# A nanobody against MazF, replacement by replacement

The starting design was a 125-residue nanobody lying across strands and loops of the halobacterial mRNA interferase MazF, which it engaged mainly through CDR2 and CDR3.

Target sequence: MQVRRGDIVIVDLSPTKGSEQQGTNRPCVVIQNDVGNRNSPTTIIAPFTKQYNPDNTYPFEVEVLASNTSLNQDSVADLSQIRVVDINKGVKTNIGSVPSARMAKIDTAIKTSLGL

Starting nanobody: QVQLQESGGGLVQAGGSLRLSCAASGRSISTYLLGWFRQAPGKEREFVATISASGSNAYYTDSVKGRFTISRDNAKNTVYLQMNSLKPDDTAVYYCAAFGINYYGSDVVVDEEYWGQGTQVTVSS

Modelled complex:
């Protein structure tokens, strides 16, 4: 499977992967650069969460509108929850992409989350 | 439960067109993200197109942009794939899928996933 930076993907984030308990699949944005995405078995993602307060988001959160994506409701990409995942084993499928204007804000939020 | 049934596949010459249909039964798919996927012989299943529940956002894999159009008709509980300018590389079994994206507290979860049986598309040169 190929993934690109800005793709919205379904990822299995269950801590009990391989157990009898049902896993948790979540939509996530791919944030790893495309050189890495083409040349590594892994990528880096941040999950989406529900929009808590449209008037006050944390600096590591980036709003993504339902009107501009495949998501059902306005959501936030949570750059405090970045993770490395195996592309072939952890990424289930691509379902859309984040608009480029939002990806610019995601760049800033990543720097904030990492203290850069 | 949602059952998905694809139709409209067949044999077509390169440059031709086909329209795939996927009829859903069991419940309304109006709130689901819908998509088309394909699997060529000896390859993994790949994403082709998705369409949001509202129908306002469609996303395509690069190799089909400008040639394929996904659409949905919620009154008929059906999703479509209009395939134009077909190439031999488009030869595959085409599957439709429905994904339930649900919001629980702060979590966004994909906890419903349904697949059709597939329809064969063969593009001859």
């Amino acid at each position: 499977m190929q993934v690109r930076r800005g793709d919205i993907v379904i990822v299995d984030l269950s801590p009990t992967k391989g157990s009898e308990q049902q896993g948790t699949n979540r939509p996530c944005v791919v944030i790893q650069n495309d050189v890495g995405n083409r040349n590594s078995p892994t990528t880096i993602i941040a999950p989406f969460t529900k929009q808590y307060n449209p008037d006050n988001t944390y600096p590591f959160e980036v709003e993504v509108l339902a009107s501009n994506t495949s998501l059902n409701q306005d959501s936030v990409a949570d750059l405090s929850q970045i993770r490395v995942v195996d592309i072939n084993k952890g990424v289930k499928t691509n379902i859309g992409s984040v608009p480029s204007a939002r990806m610019a804000k995601i760049d800033t939020a990543i720097k904030t989350s990492l203290g850069l | 439960q949602v059952q998905l049934q694809e139709s409209g596949g067949g044999l077509v010459q390169a440059g031709g067109s086909l329209r795939l249909s996927c009829a859903a039964s069991g419940r309304s798919i109006s709130t689901y993200l819908l998509g088309w996927f394909r699997q060529a012989p000896g390859k993994e299943r790949e994403f082709v197109a998705t369409i949001s529940a509202s129908g306002s956002n469609a996303y395509y894999t690069d190799s089909v942009k400008g040639r394929f159009t996904i659409s949905r008709d919620n009154a008929k509980n059906t999703v479509y794939l209009q395939m134009n300018s077909l190439k031999p590389d488009d030869t595959a079994v085409y599957y439709c899928a429905a994904f339930g994206i649900n919001y629980y507290g702060s979590d966004v979860v994909v906890d419903e996933e349904y697949w059709g049986q597939g329809t064969q598309v063969t593009v001859s040169s």

Numbering is sequential along each chain and follows no antibody scheme. All structures and binding outcomes here were predicted by computer, not measured.

The binder's L33 and T50 rested against target I95, with the rest of CDR2 reaching target S67–T69, G96 and S97. In CDR3, S106, V108 and V110 made backbone hydrogen bonds to target K50, R26 and N25, respectively, while D107 formed a salt bridge with target R26. Each design was compared with the incumbent, the best so far.

## S28T and V108N

This pair was predicted to weaken binding. V108 had nestled against target P27, F48 and T49, whereas asparagine found no lasting partner and the nanobody shifted. Position 28 stayed off the interface, so a polar amide on a nonpolar patch was the likelier culprit.

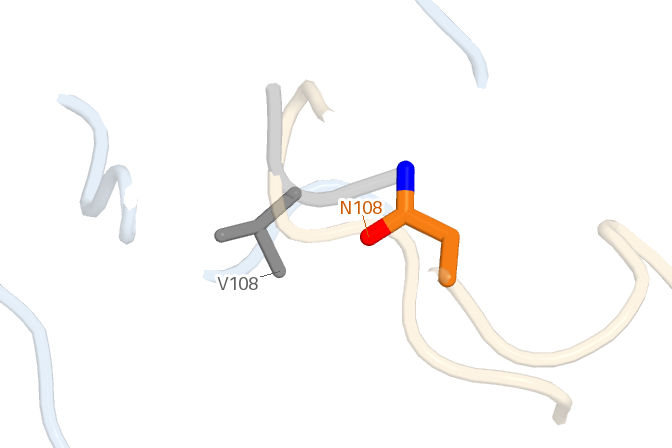
V108N, with the old binder overlaid on the new pose, shows old side chain gray and new orange; target residues, blue in close-ups, are out of range. Throughout, dashed lines are the polar contacts of just the one model drawn; the description keeps to bonds found in a majority of the models.

## T31I, L33N, V109A and V110T

These replacements were expected to hurt badly. No reliable pose emerged, so new contacts could not be read. Losing nonpolar cover from L33 on target I95 and from V110 on target I10 may have contributed.

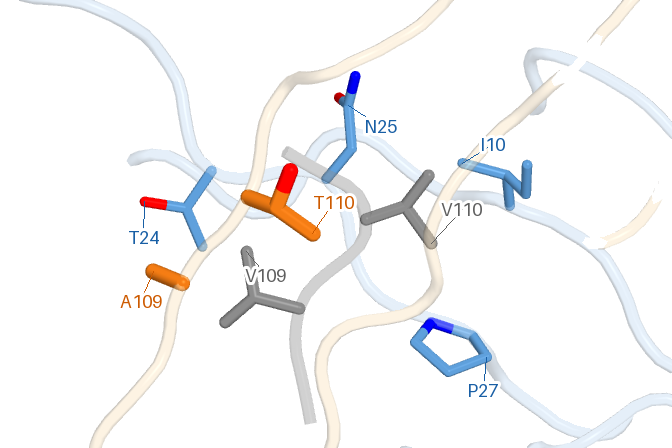
V110T and V109A, overlaid on the earlier pose, beside target I10, T24, N25 and P27.

## L33M and D107Q

Together these were predicted to destabilize the complex greatly. Methionine still met target S70 and I95, but glutamine merely leaned on target R26. The lost salt bridge was a plausible cause, though not isolated.

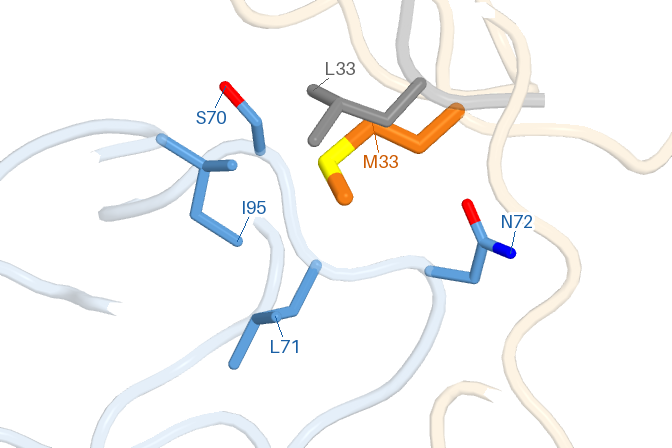
L33M beside target S70, L71, N72 and I95.

## Y59L and G105L

This design was predicted to bind much worse. The tyrosine had spanned target G96 and S97, while leucine reached only G96, perhaps because a flat ring suited that strand better. Position 105 only grazed target K50 either way.

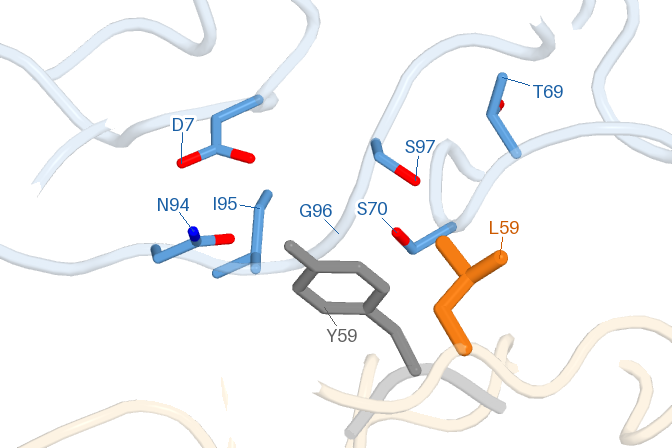
Y59L near target D7 and N94–S97.

## Y103H and V108L

These two were predicted to strengthen binding, and the design became the incumbent. Histidine kept contact with target K50 but gave up the tyrosine's hydrogen bonds to target Q73 and S75. Leucine retained the valine's partners, reached target K50 and Q73, and added a backbone hydrogen bond with target F48. Its longer reach probably filled the patch better.

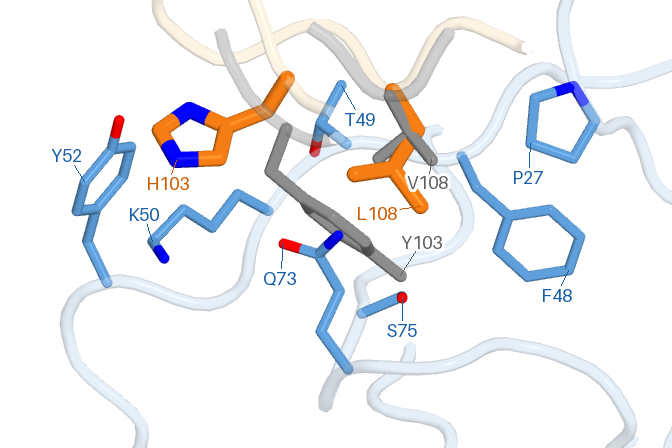
V108L and Y103H among target P27, F48, K50, Q73 and S75.

## H103E, S106K, D107E and L108V

Much weaker binding was predicted for this combination. The nanobody moved, losing the backbone bond from 106 to target K50, the salt bridge to target R26 and all steady contact at 108. The glutamate at 103 ended up against target P27, an unpromising neighbor for a charge.

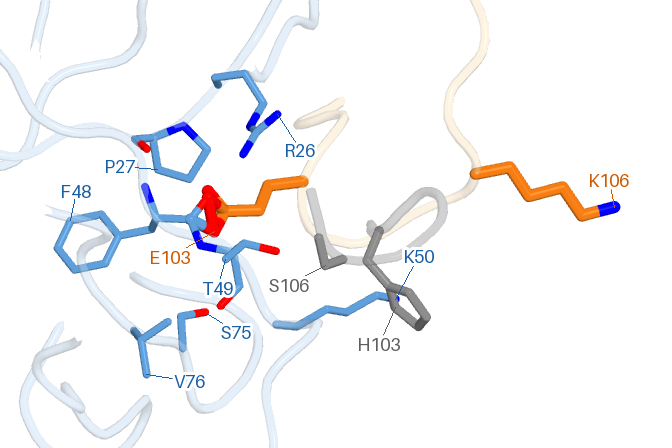
H103E and S106K with target R26, P27 and F48–K50.

## T31K, S52N, F99I and L108I

This set was expected to hurt. N52 gained hydrogen bonds to the backbone of target A66 and T69, and K31 remained peripheral. However, I99 lost target T93, and I108 lost target K50, Q73 and the F48 backbone bond. Like valine, isoleucine branches close to the backbone, which may have hindered that pairing.

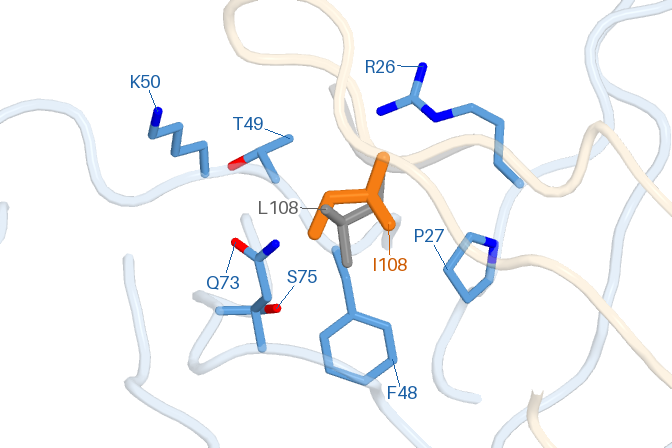
L108I near target R26, P27, F48 and T49.

## H103F

On its own, H103F was predicted to stabilize the complex, and it was carried forward. Histidine had lain against target K50 alone; phenylalanine also covered T49, Q73 and S75. The binder's I101 and N102 gained hydrogen bonds to target Q73, suggesting that the larger, nonpolar ring helped seat the loop.

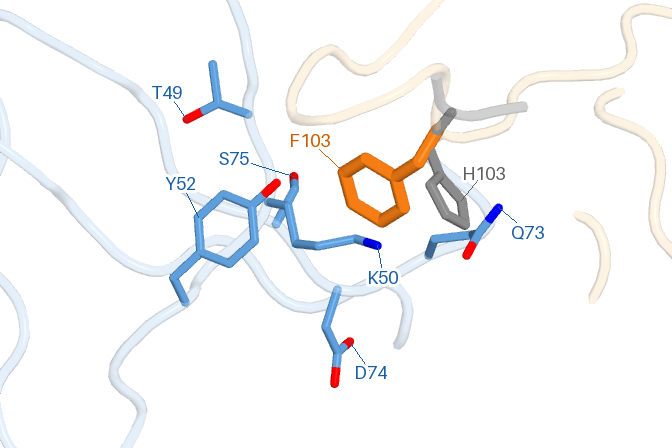
H103F beside target T49, K50, Q73 and S75.

## I101L, S106Q, V109I and V110S

With these replacements, the nanobody was predicted to bind far worse. L101 found target I10 and P27 in an altered pose, but positions 109 and 110 disengaged, and the backbone bonds from 106 and 110 to target K50 and N25 disappeared. Serine was probably a poor substitute for valine against target I10.

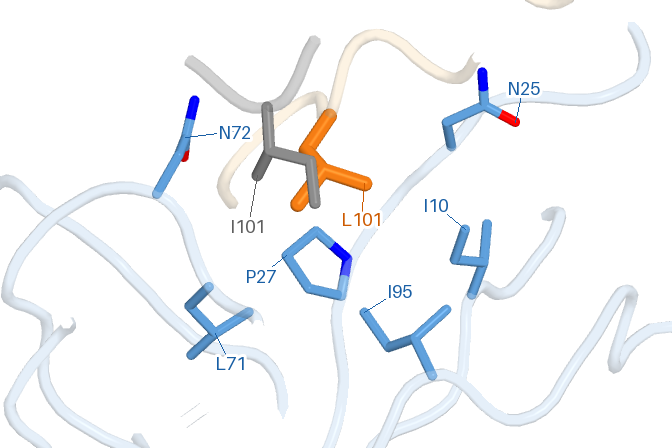
I101L near target I10, N25, P27 and I95.

## L108F

L108F alone was predicted to weaken binding sharply. The ring still touched target P27 and F48, but the residue's backbone bonds to target R26 and F48 were gone. The extra bulk apparently kept the main chain from settling.

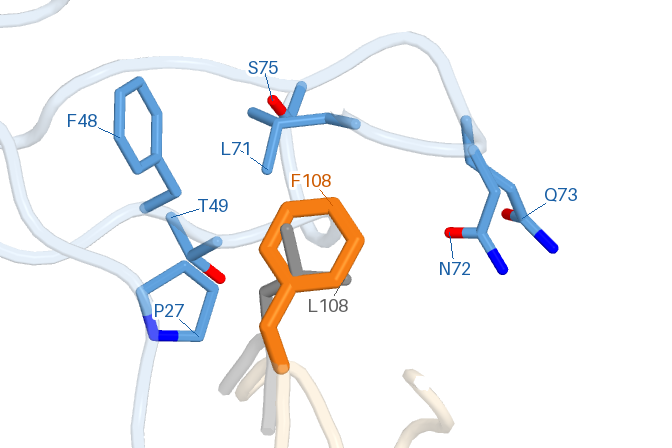
L108F among target P27, F48, Q73 and S75.

## S52D, F103I, S106Q and L108K

This combination was expected to hurt severely. D52 stayed on target S70, I103 spread onto target P27 and F48, and Q106 exchanged its bond with target K50 for one with Q73. K108 made no stable contact in the shifted pose, consistent with a site that disfavored polar side chains.

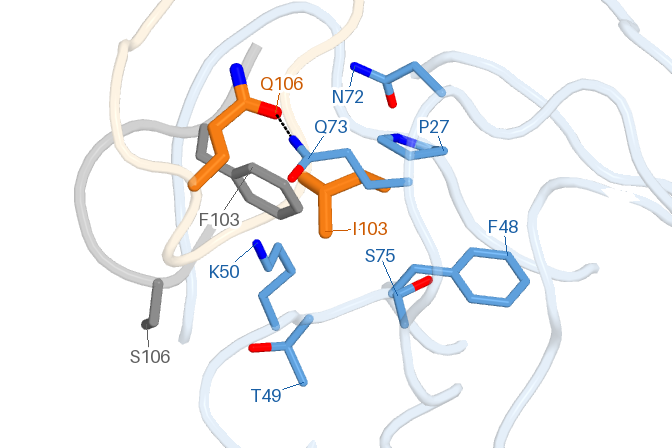
F103I and S106Q near target P27, F48, K50 and Q73, with the old binder overlaid on the new pose.

## S56G, F103Y, D107E and L108V

These were predicted to destabilize the complex substantially. Tyrosine recovered its hydrogen bonds to target Q73 and S75, and position 56 had little contact to lose. Valine, however, lacked the backbone bond with target F48, and glutamate failed to bridge to target R26. Keeping the negative charge was evidently not enough here.

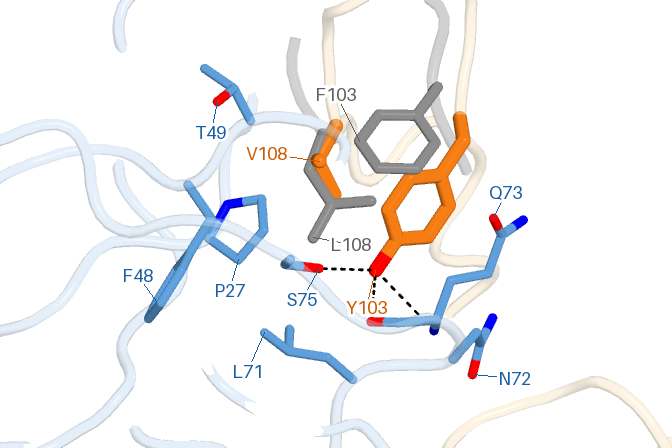
L108V and F103Y with target P27, F48, Q73 and S75.

## E113A

E113A left predicted binding essentially unchanged and was not kept. This CDR3 glutamate had only brushed target N25, so alanine presumably removed little of value.

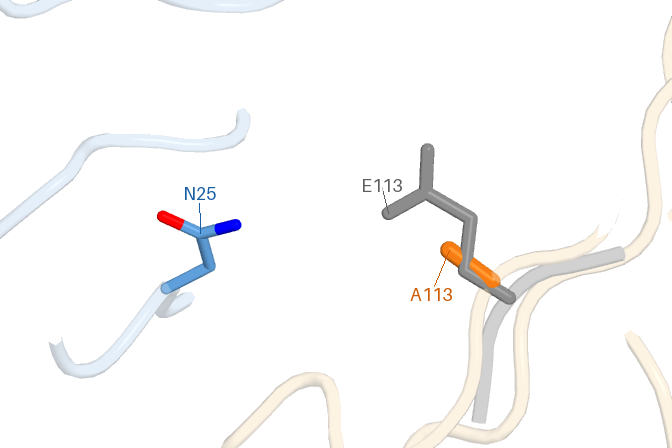
E113A near target N25.

## S52T

The S52T design was predicted to bind worse. Threonine still met target S70, but the binder's L33 lost that residue and N57 lost target T69. The added methyl may have nudged the target loop away from these neighbors.

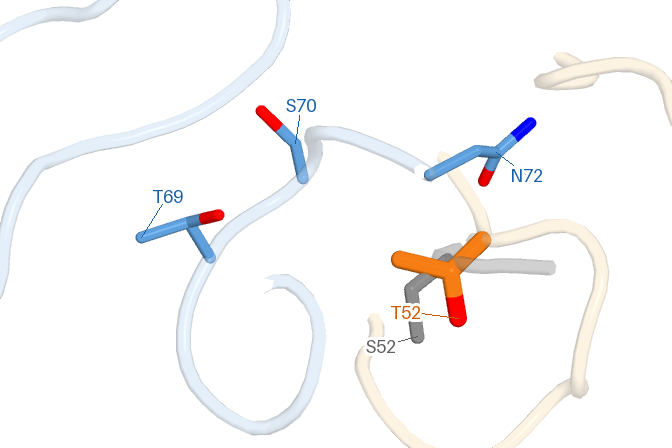
S52T beside target T69, S70 and N72.

## L33A

Trimming L33 to alanine was expected to hurt considerably. Leucine had bridged target S70 and I95; alanine scarcely reached S70. Contacts from the binder's N57 and Y59 also fell away, suggesting that this CDR1 side chain supported CDR2 packing.

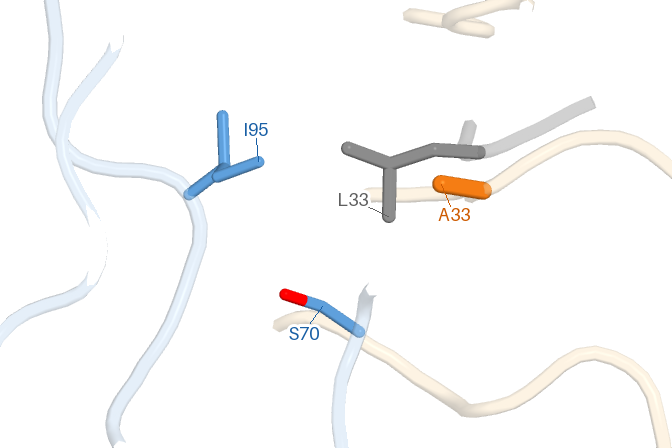
L33A with target S70 and I95.

## T31N, S52N, I101F and S106N

This set was predicted to strengthen binding and was kept. F101 retained its backbone bond to target Q73 while adding packing against target P27, N72 and I95. N52 again bonded to the backbone of target A66 and T69, and N31 and N106 preserved their predecessors' contacts. The ring and the amide at 52 were plausible contributors, but neither was tested alone, and S52N had also appeared in a losing design.

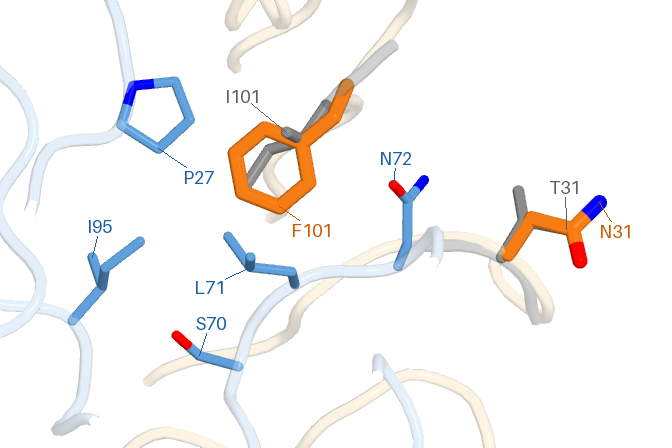
I101F and T31N near target P27, N72 and I95.

## The design with T31N, S52N, I101F, Y103F, S106N and V108L

That last incumbent was the best overall, predicted to bind far better than the start, with a confidently modelled interface.

Final nanobody: QVQLQESGGGLVQAGGSLRLSCAASGRSISNYLLGWFRQAPGKEREFVATINASGSNAYYTDSVKGRFTISRDNAKNTVYLQMNSLKPDDTAVYYCAAFGFNFYGNDLVVDEEYWGQGTQVTVSS

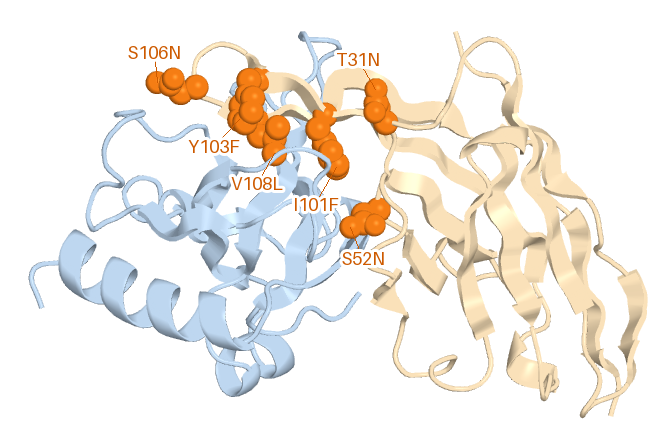
The whole final complex, with target pale blue, binder pale orange and side chains changed from the start as orange spheres.

## What this target wants from a binder

The predictions favored a CDR3 held by backbone hydrogen bonds from 106, 108 and 110 to target K50, F48 and N25, with nonpolar packing around them. Leucine appeared the best fit at 108, phenylalanine beat histidine at 103, and the best design had phenylalanine at 101 and valine at 110. At 107, only aspartate made the salt bridge to target R26.

Around target S70 and I95–S97, the favored binder had leucine at 33, tyrosine at 59, and serine or asparagine at 52.

The clearest things to avoid, each predicted to hurt alone, were phenylalanine at 108, alanine at 33 and, less severely, threonine at 52. Polar side chains at 108 or 110 also looked unfavorable, although that evidence came only from combined replacements.